# Shaping an antibody against a viral helix-turn-helix protein

The target is a putative DNA-binding protein with a helix-turn-helix domain, from a viral metagenome; the sequence may cover just one domain.

Target sequence: MYTLGHMAMEGYMENAIKHYRAKHRPPISQAQLAKLIGIDRPLLSKMENDKARPTPGQLELMARMFGVPPTCIILKDNEEN

The binder is an antibody Fv, numbered sequentially along each chain.

Starting design: VH: QVQLVQSGAEVKKPGSSVKVSCKASGYTITDYSMHWVRQAPGQGLEWIGYILPEDGITEYNQKFKDKATITADESTNTAYMELSSLRSEDTAVYYCARMELAFDYWGQGTLVTVSS VL: DIQMTQSPSTLSASVGDRVTITCSASSSVSAVHWYQQKPGKAPKLLIYTTSNLQSGVPARFSGSGSGTEFTLTISSLQPDDFATYYCHQNRYDPFTFGQGTKVEVK

The two are predicted to dock like this:
């Protein structure tokens, strides 16, 4: 249920968006997830790469779709940056 | 006007390999997972595996993990499946199929015949 | 692996008949999908997620069920409906199909 990041880079925020969409059955592409949560694909790509944050509403949609709490999707707050 | 067009039929000898192509038109292959399904003569349907082309993520039916290799090329909007170490039991029609919620579009199928 | 078992394997029917095909899963699945296949052709999606009619599929096709038991119904069989039908689950790996039900002319 948790994405194992073997991390060379020190994540101020880690996320499991890509993990959960790929693990979903049927499998969900980046484009499909973007459509489902009401954003364009480039923005979702930035979220998956820790370059943007989902809004609380977008996070709730993903949590409901993946069947996990929001804290399973966004693993760490970037409190220090 | 989504369409999946596969490469033509192949006749192969045991021990060889084959690479089947599946060219998509009417959509971009990174938008959905692309799956491969086989049907041996007179038999039912068997799922082989899939690729998520934007990431290169693949998953395989355990039965085929040492037989099939699925790849994709975004620049040509084409998915591929390579079958290795062919045996007579691998004789089948091989389909590519796009999955949204279910297999909503299928290629026309590629007959691979393995005979000595 | 989830085994999908269709009944009957072969069904002889006449135009106008009500046809019912069942699909039984070896353990609970969230939904099944139904495909039609004619000789020499690729399968065609009829019903997705148990009961949703795919665009362009005639209204005489319907699906129902839950858990382990699912049905495909053709309310009034037409000449175009003589084909083989497959159920499919994609909730658990490996994705599996039923063995097929051939609907043929009585």
């Amino acid at each position: 249920m948790y994405t194992l990041g073997h991390m060379a880079m020190e994540g101020y925020m880690e996320n499991a968006i890509k993990h959960y969409r790929a693990k979903h059955r049927p499998p969900i592409s980046q484009a499909q997830l973007a459509k489902l949560i009401g954003i364009d694909r480039p923005l979702l790509s930035k979220m998956e790469n820790d370059k943007a944050r989902p809004t609380p509403g977008q996070l709730e949609l993903m949590a409901r779709m993946f069947g996990v709490p929001p804290t399973c999707i966004i693993l760490k707050d970037n409190e220090e940056n | 006007q989504v369409q999946l067009v596969q490469s033509g039929a192949e006749v192969k000898k045991p021990g060889s390999s084959v690479k089947v192509s599946c060219k998509a038109s009417g959509y971009t292959i990174t938008d959905y997972s692309m799956h491969w399904v086989r049907q041996a003569p007179g038999q039912g349907l068997e799922w082989i595996g899939y690729i998520l082309p934007e990431d290169g993520i693949t998953e395989y039916n355990q039965k085929f993990k040492d037989k099939a290799t699925i790849t994709a090329d975004e620049s040509t909007n084409t998915a591929y499946m390579e079958l290795s170490s062919l045996r007579s039991e691998d004789t089948a029609v091989y389909y590519c199929a796009r999955m949204e919620l279910a297999f909503d579009y299928w290629g026309q199928g590629t007959l691979v015949t393995v005979s000595s | 692996d989830i085994q999908m078992t269709q009944s009957p394997s072969t069904l002889s029917a006449s135009v106008g008949d009500r046809v019912t095909i069942t699909c039984s899963a070896s353990s609970s699945v969230s939904a099944v999908h139904w495909y039609q296949q004619k000789p020499g052709k690729a399968p065609k999606l009829l019903i997705y997620t148990t009961s949703n009619l795919q665009s362009g599929v005639p209204a005489r096709f319907s699906g129902s069920g839950s858990g382990t038991e699912f049905t495909l119904t053709i309310s009034s069989l037409q000449p175009d409906d003589f084909a083989t039908y497959y159920c499919h689950q994609n909730r658990y790996d490996p994705f599996t199909f039923g063995q097929g039900t051939k609907v043929e002319v009585k």

The target site comprises a loop from Arg25 to Ser29 and the helical residues Lys18, Arg21, Ala22, Gln30, Ala31, Gln32, Arg41 and Glu48. Below, residues marked heavy or light, and all mutations, belong to the antibody; other residues are the target's.

Every structure, gain, loss and tie described here is a computational estimate rather than a measurement. Each variant is built on and compared with the incumbent, the best design so far, initially the starting design.

## Variant 1

Problem: Light Arg91 grazes Arg25, while light Asp93 packs against it and forms a salt bridge. What do light R91K and D93Y do?

Solution: The variant ranks far worse and has no reliable predicted pose. Tyrosine cannot pair its way into a salt bridge, a plausible cost, though both mutations may contribute.

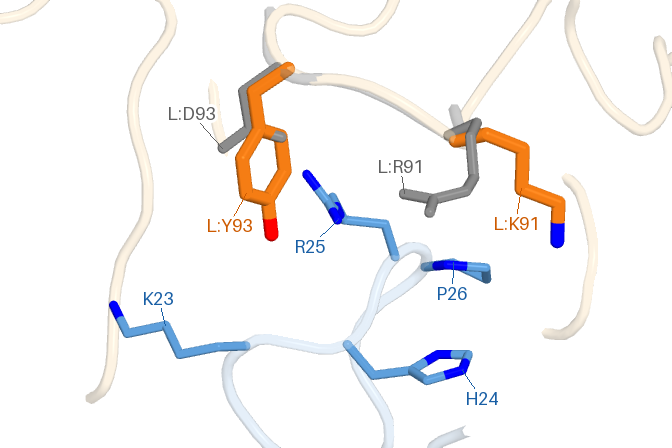
Light D93Y and R91K near Arg25 and Pro26, with old side chains gray, new ones orange and target residues blue. These views use one predicted model apiece and draw its polar contacts as dashes; the text follows the consensus of the predictions, so the two can differ.

## Variant 2

Problem: Heavy Glu54 forms a salt bridge with Arg21, packs against Ser29 and Gln30, and hydrogen-bonds to the Gln30 backbone. Heavy Leu101 skims Pro26. How do heavy E54D and L101F fare?

Solution: The ranking is essentially unchanged, so the incumbent stays. The shorter heavy Asp54 keeps only the Gln30 contacts, heavy Phe101 stays marginal, and light Phe95 stops packing on Pro27. This particular salt bridge seems dispensable.

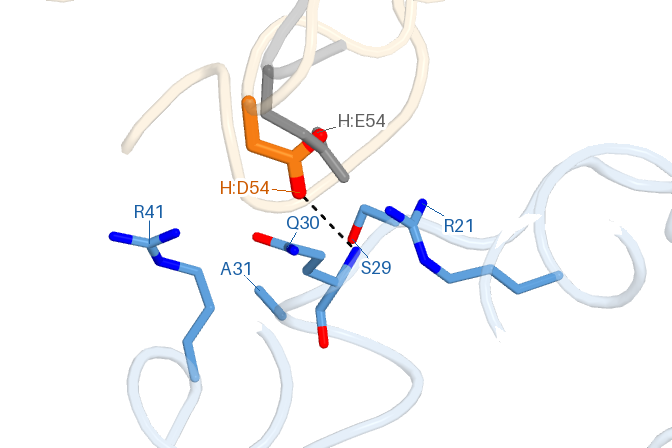
Heavy E54D beside Arg21, Ser29 and Gln30.

## Variant 3

Problem: Heavy Tyr32 rests on Gln32, heavy Leu52 on Ala22 and Ser29, heavy Ile57 on Lys18 and Ala22, and light Phe95 on Arg25 and Pro27. What follows from heavy Y32F, L52F and I57L with light F95Y?

Solution: A much weaker binder is expected, with no dependable pose. The mutations are chemically conservative, so shape may be the trouble, perhaps a ring crowding heavy position 52.

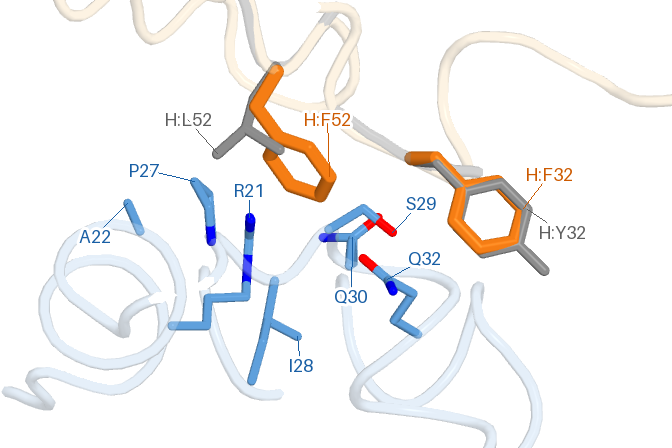
Heavy L52F and Y32F, overlaid on the incumbent's pose, near Ala22, Ser29 and Gln32.

## Variant 4

Problem: Heavy Tyr50 hydrogen-bonds to Arg25 and the Ala22 backbone and packs against Arg25 and Pro27. Heavy Glu54 engages Arg21, Ser29 and Gln30; heavy Glu59 brushes Arg25, and heavy Leu101 brushes Pro26. What about heavy Y50I, E54L, E59L and L101F?

Solution: This combination ranks far worse, and its placement is uncertain. Removing a ring and two acids beside a basic site may be too much at once, but no single mutation can be blamed.

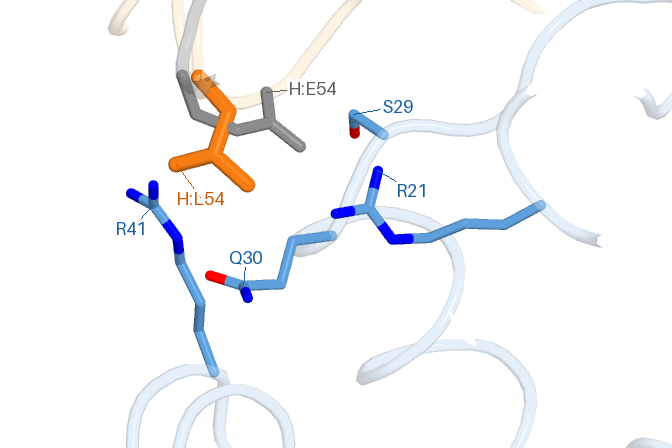
Heavy E54L, overlaid on the incumbent's pose, near Arg21 and Gln30.

## Variant 5

Problem: Heavy Asp31 makes a backbone hydrogen bond to Ser29 and contacts Ala31, and heavy Tyr32 lies against Gln32. Heavy Ser33 grazes Pro27, and heavy Glu100 grazes Pro26 and Gln32. How do heavy D31Y, Y32F, S33P and E100D compare?

Solution: They rank far worse. The new rings keep the old contacts and light Asn90 gains packing on Pro26. However, heavy His35 loses its Pro27 packing, heavy Tyr50 its Arg25 hydrogen bond and heavy Leu52 its Ser29 contact. The rigid proline may disturb these neighbors.

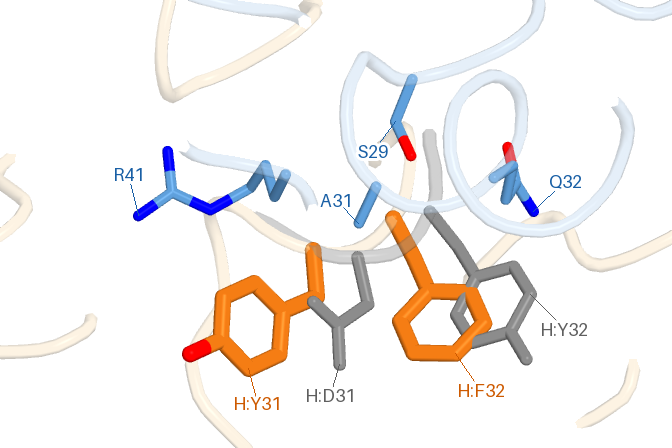
Heavy D31Y and Y32F beside Ser29, Ala31 and Gln32.

## Variant 6

Problem: Heavy Thr30 hydrogen-bonds to Arg41, heavy Tyr32 contacts Gln32, heavy Tyr50 engages Ala22, Arg25 and Pro27, and heavy Glu100 skims Pro26 and Gln32. What do heavy T30I, Y32L, Y50H and E100G do?

Solution: The variant ranks better and becomes the incumbent, carrying all four mutations forward. The hydrogen bonds from heavy positions 30 and 50 disappear, but heavy Leu32 still meets Gln32, heavy His50 keeps Pro27, and heavy Ser33 now packs there too. Smaller side chains may let the target loop settle more snugly, though the credit cannot be divided.

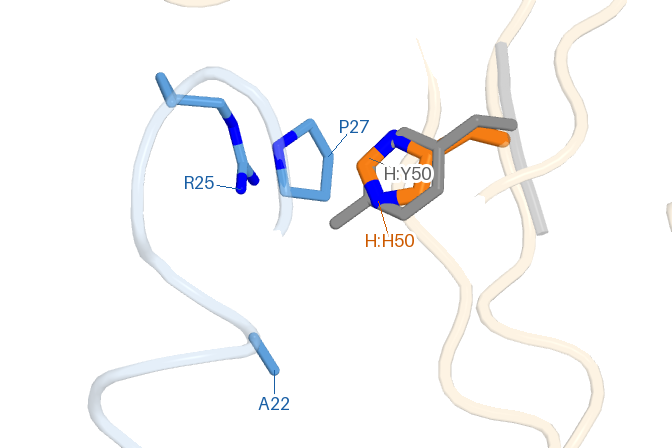
Heavy Y50H beside Ala22, Arg25 and Pro27.

## Variant 7

Problem: Heavy Ile30 grazes Ser29 and Arg41. Heavy Glu54 and Asp55 both pair with Arg21, the former also holding Gln30 and the latter lying near the like-charged Glu48. Light Phe95 covers Arg25 and Pro27. What results from heavy I30T, E54G and D55G with light F95H?

Solution: Predicted binding is much weaker, and no trustworthy pose emerges. Two glycines remove both of Arg21's charge partners and probably loosen the antibody loop.

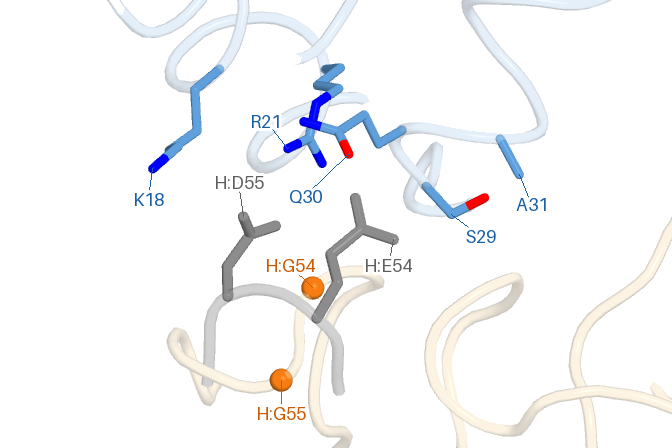
Heavy E54G and D55G, overlaid on the incumbent's pose, near Lys18, Arg21 and Gln30.

## Variant 8

Problem: Heavy His50 sits against Pro27, and heavy Ile57 against Lys18 and Ala22. How do heavy H50V and I57Q fare?

Solution: The pair ranks far worse. Heavy Val50 hardly reaches Pro27, heavy Gln57 only brushes Ala22 and Lys23, and heavy Leu52 loses Ser29. Thinner packing is the likely cause, since a flat ring covers proline better than a short valine can.

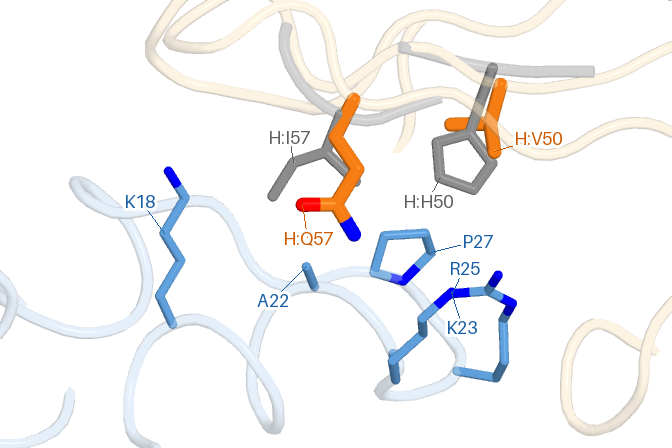
Heavy H50V and I57Q near Lys18, Ala22 and Pro27.

## Variant 9

Problem: Heavy Leu52 contacts Ala22 and Ser29, while light Arg91 skims Arg25. What happens with heavy L52Y and light R91W?

Solution: The variant is expected to be a far weaker binder and cannot be placed with confidence. Either large ring could crowd the interface.

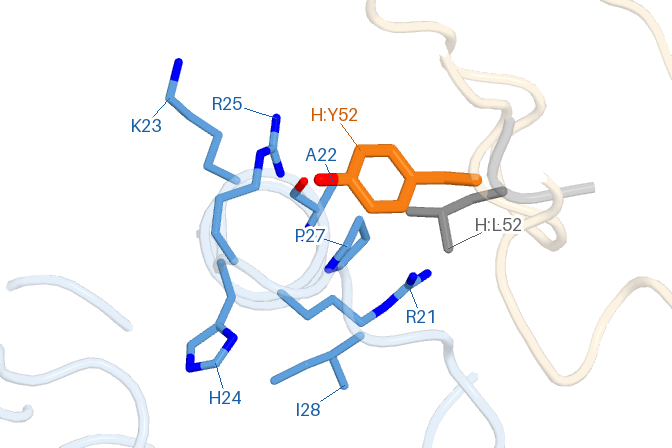
Heavy L52Y, overlaid on the incumbent's pose, near Ala22, Arg25 and Pro27.

## Variant 10

Problem: Heavy Leu52 lies against Ala22 and Ser29, and light Phe95 against Arg25 and Pro27. What if heavy L52Y comes with light F95N?

Solution: It ranks far worse, again without a reliable pose. Suspicion of a ring at heavy position 52 grows, but the small, polar asparagine also gives up an aromatic surface.

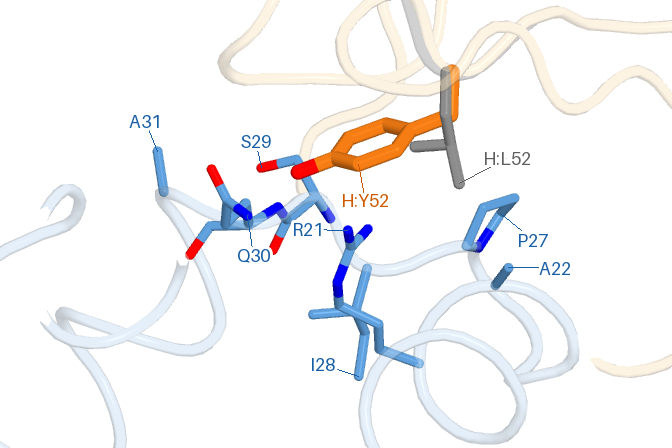
Heavy L52Y, overlaid on the incumbent's pose, near Ala22, Pro27 and Ser29.

## Variant 11

Problem: Heavy Asp31 meets Ser29 and Ala31, heavy Leu32 meets Gln32, and heavy Ile57 meets Lys18 and Ala22. Light Asn90 grazes Arg25 and Pro26. How do heavy D31S, L32F and I57H with light N90P compare?

Solution: The result ranks far below the incumbent. With no dependable pose, contacts cannot explain why; proline might distort the light-chain loop.

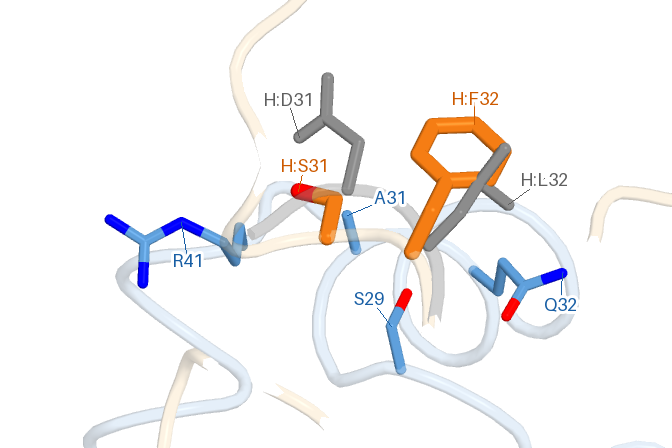
Heavy D31S and L32F, overlaid on the incumbent's pose, near Ser29, Ala31 and Gln32.

## Variant 12

Problem: Heavy Gly100 only skims Pro26 and Gln32, and light Asn90 only skims Arg25 and Pro26. What is the effect of heavy G100V and light N90A?

Solution: A much weaker binder is predicted. Both new residues keep those faint contacts, and light Asp93 loses its packing against Arg25. That hardly explains so large a drop; altered loop shape is one possibility.

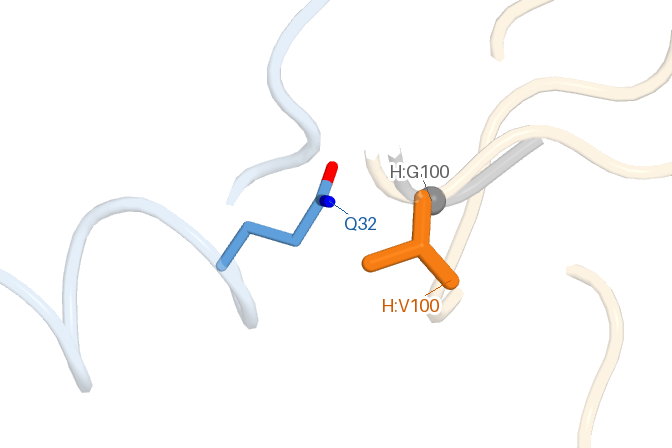
Heavy G100V beside Gln32.

## Variant 13

Problem: Heavy Glu54 pairs with Arg21, packs against Gln30 and hydrogen-bonds to its backbone. Heavy Leu101 brushes Pro26. What do heavy E54L and L101Q do?

Solution: Expected to be a stronger binder, this variant becomes the incumbent with both mutations. Heavy Leu54 keeps only the Gln30 packing, heavy Gln101 remains peripheral, and heavy Leu52 gains Pro27. With heavy Asp55 still serving Arg21, nonpolar packing may be worth more than a second acid. Neither mutation is isolated, but E54L alone is unlikely to explain variant 4.

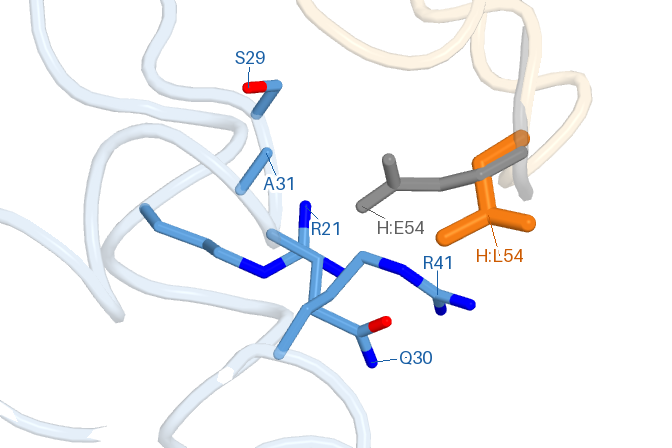
Heavy E54L beside Arg21, Ser29 and Gln30.

## Variant 14

Problem: Heavy Asp31 contacts Ser29 and Ala31, heavy Leu32 contacts Gln32, and heavy Leu54 contacts Gln30. Heavy Asp55 pairs with Arg21 near Glu48. What follows from heavy D31S, L32H, L54Q and D55E?

Solution: The variant ranks worse. Heavy Gln54 adds a hydrogen bond to Gln30, heavy Met99 adds a backbone one to Gln32, and heavy Glu55 reaches Lys18 while keeping Arg21. Yet heavy Ser31 loses Ala31 and heavy His32 merely grazes Ser29 and Gln32. The new polar contacts apparently do not repay the lost packing.

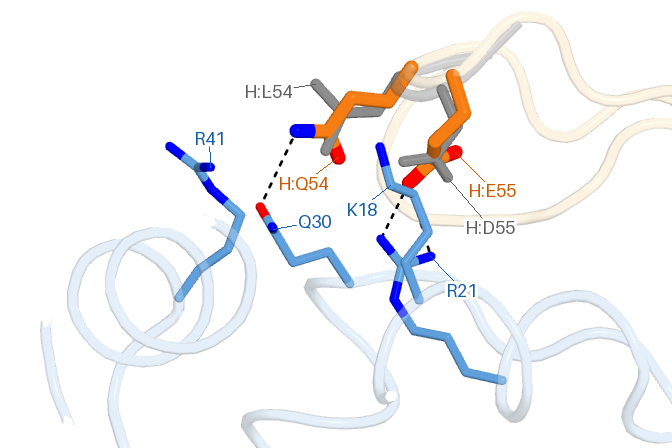
Heavy D55E and L54Q near Lys18, Arg21 and Gln30.

## Variant 15

Problem: Heavy Leu52 packs against Ala22, Pro27 and Ser29, and light Asp93 lies against Arg25 in a salt bridge. How do heavy L52Q and light D93W fare?

Solution: They rank far worse, leaving the pose unresolved. Adding polarity to a nonpolar contact and removing Arg25's charge partner could each be costly.

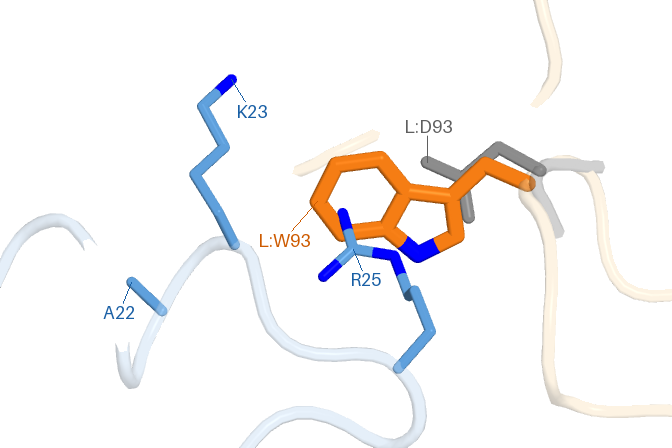
Light D93W, overlaid on the incumbent's pose, near Ala22, Lys23 and Arg25.

## Variant 16

Problem: Heavy His35 and His50 both touch Pro27, heavy Ile57 covers Lys18 and Ala22, and light Arg91 grazes Arg25 and Pro26. What about heavy H35Y, H50F and I57L with light R91K?

Solution: Binding is expected to be far weaker. Both new rings contact Pro27, and heavy Phe50 adds Arg25, but heavy Ser33 and light Phe95 lose their Pro27 packing. Heavy Leu57 only brushes Ala22. The larger rings may push the target loop away from its other partners.

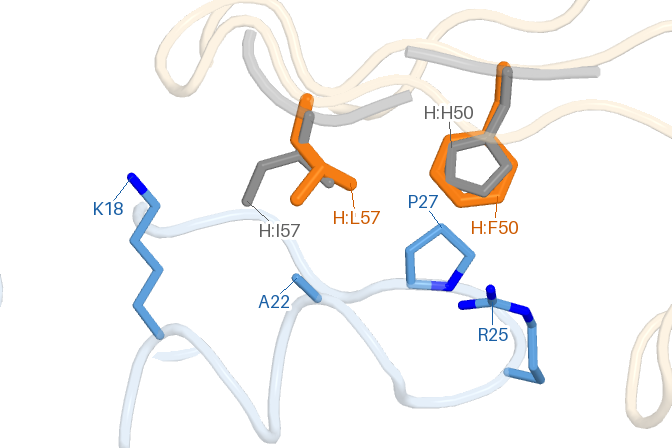
Heavy H50F and I57L near Lys18, Ala22, Arg25 and Pro27.

## Variant 17

Problem: Heavy His35 rests on Pro27, and heavy Leu52 on Ala22, Pro27 and Ser29. What do heavy H35N and L52I do?

Solution: This variant ranks far worse. Heavy Asn35 makes no lasting contact, heavy Ile52 loses Ser29, heavy Ser33 loses Pro27 and heavy Asp31 loses Ala31. Heavy Glu59 gains a salt bridge with Arg25 and heavy Asp55 no longer lies close to Glu48, but better charge pairing seemingly cannot offset the looser fit.

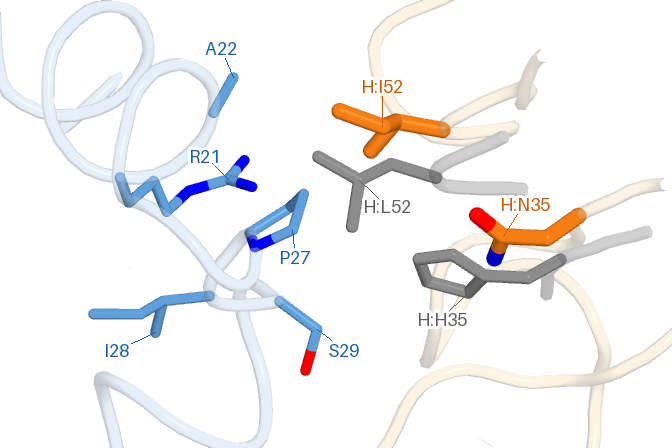
Heavy L52I and H35N near Ala22, Pro27 and Ser29.

## What this target wants from a binder

The best design is variant 13, carrying heavy T30I, Y32L, Y50H, E54L, E100G and L101Q. It ranks far better than the start and has a confidently predicted interface.

Final design: VH: QVQLVQSGAEVKKPGSSVKVSCKASGYTIIDLSMHWVRQAPGQGLEWIGHILPLDGITEYNQKFKDKATITADESTNTAYMELSSLRSEDTAVYYCARMGQAFDYWGQGTLVTVSS VL: DIQMTQSPSTLSASVGDRVTITCSASSSVSAVHWYQQKPGKAPKLLIYTTSNLQSGVPARFSGSGSGTEFTLTISSLQPDDFATYYCHQNRYDPFTFGQGTKVEVK

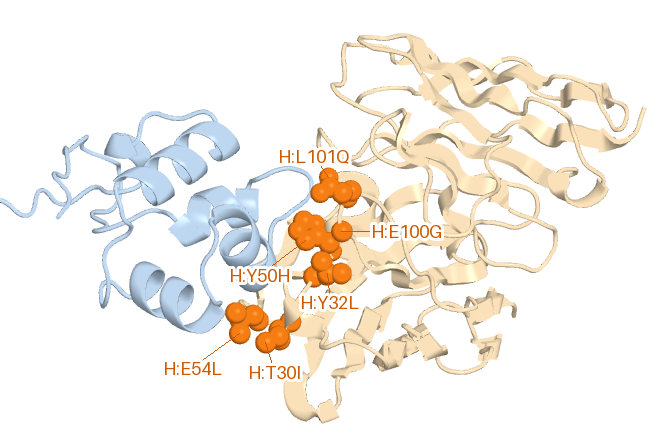
The final complex, with the target pale blue, the antibody pale orange and side chains that differ from the start as orange spheres.

The predictions favor a close fit around Pro27, supplied by a small heavy Ser33, compact rings at heavy His35 and His50, aliphatic heavy Leu52 and aromatic light Phe95. Around this center, they favor nonpolar packing from heavy Ile57 on Lys18 and Ala22, heavy Leu54 on Gln30, heavy Leu32 on Gln32 and heavy Met99 on Pro26. Light Asn90 also meets Pro26, and heavy Asp31 holds Ser29 and Ala31. One acid for each of two arginines appears sufficient: heavy Asp55 for Arg21 and light Asp93 for Arg25.

The predictions disfavor enlarging or removing the histidine rings around Pro27, stripping those acids, and trading packing for extra polar contacts. Every variant replacing heavy Leu52, heavy Ile57 or light Phe95 ranks far worse. Because mutations always come in groups, these preferences remain inferences about individual positions.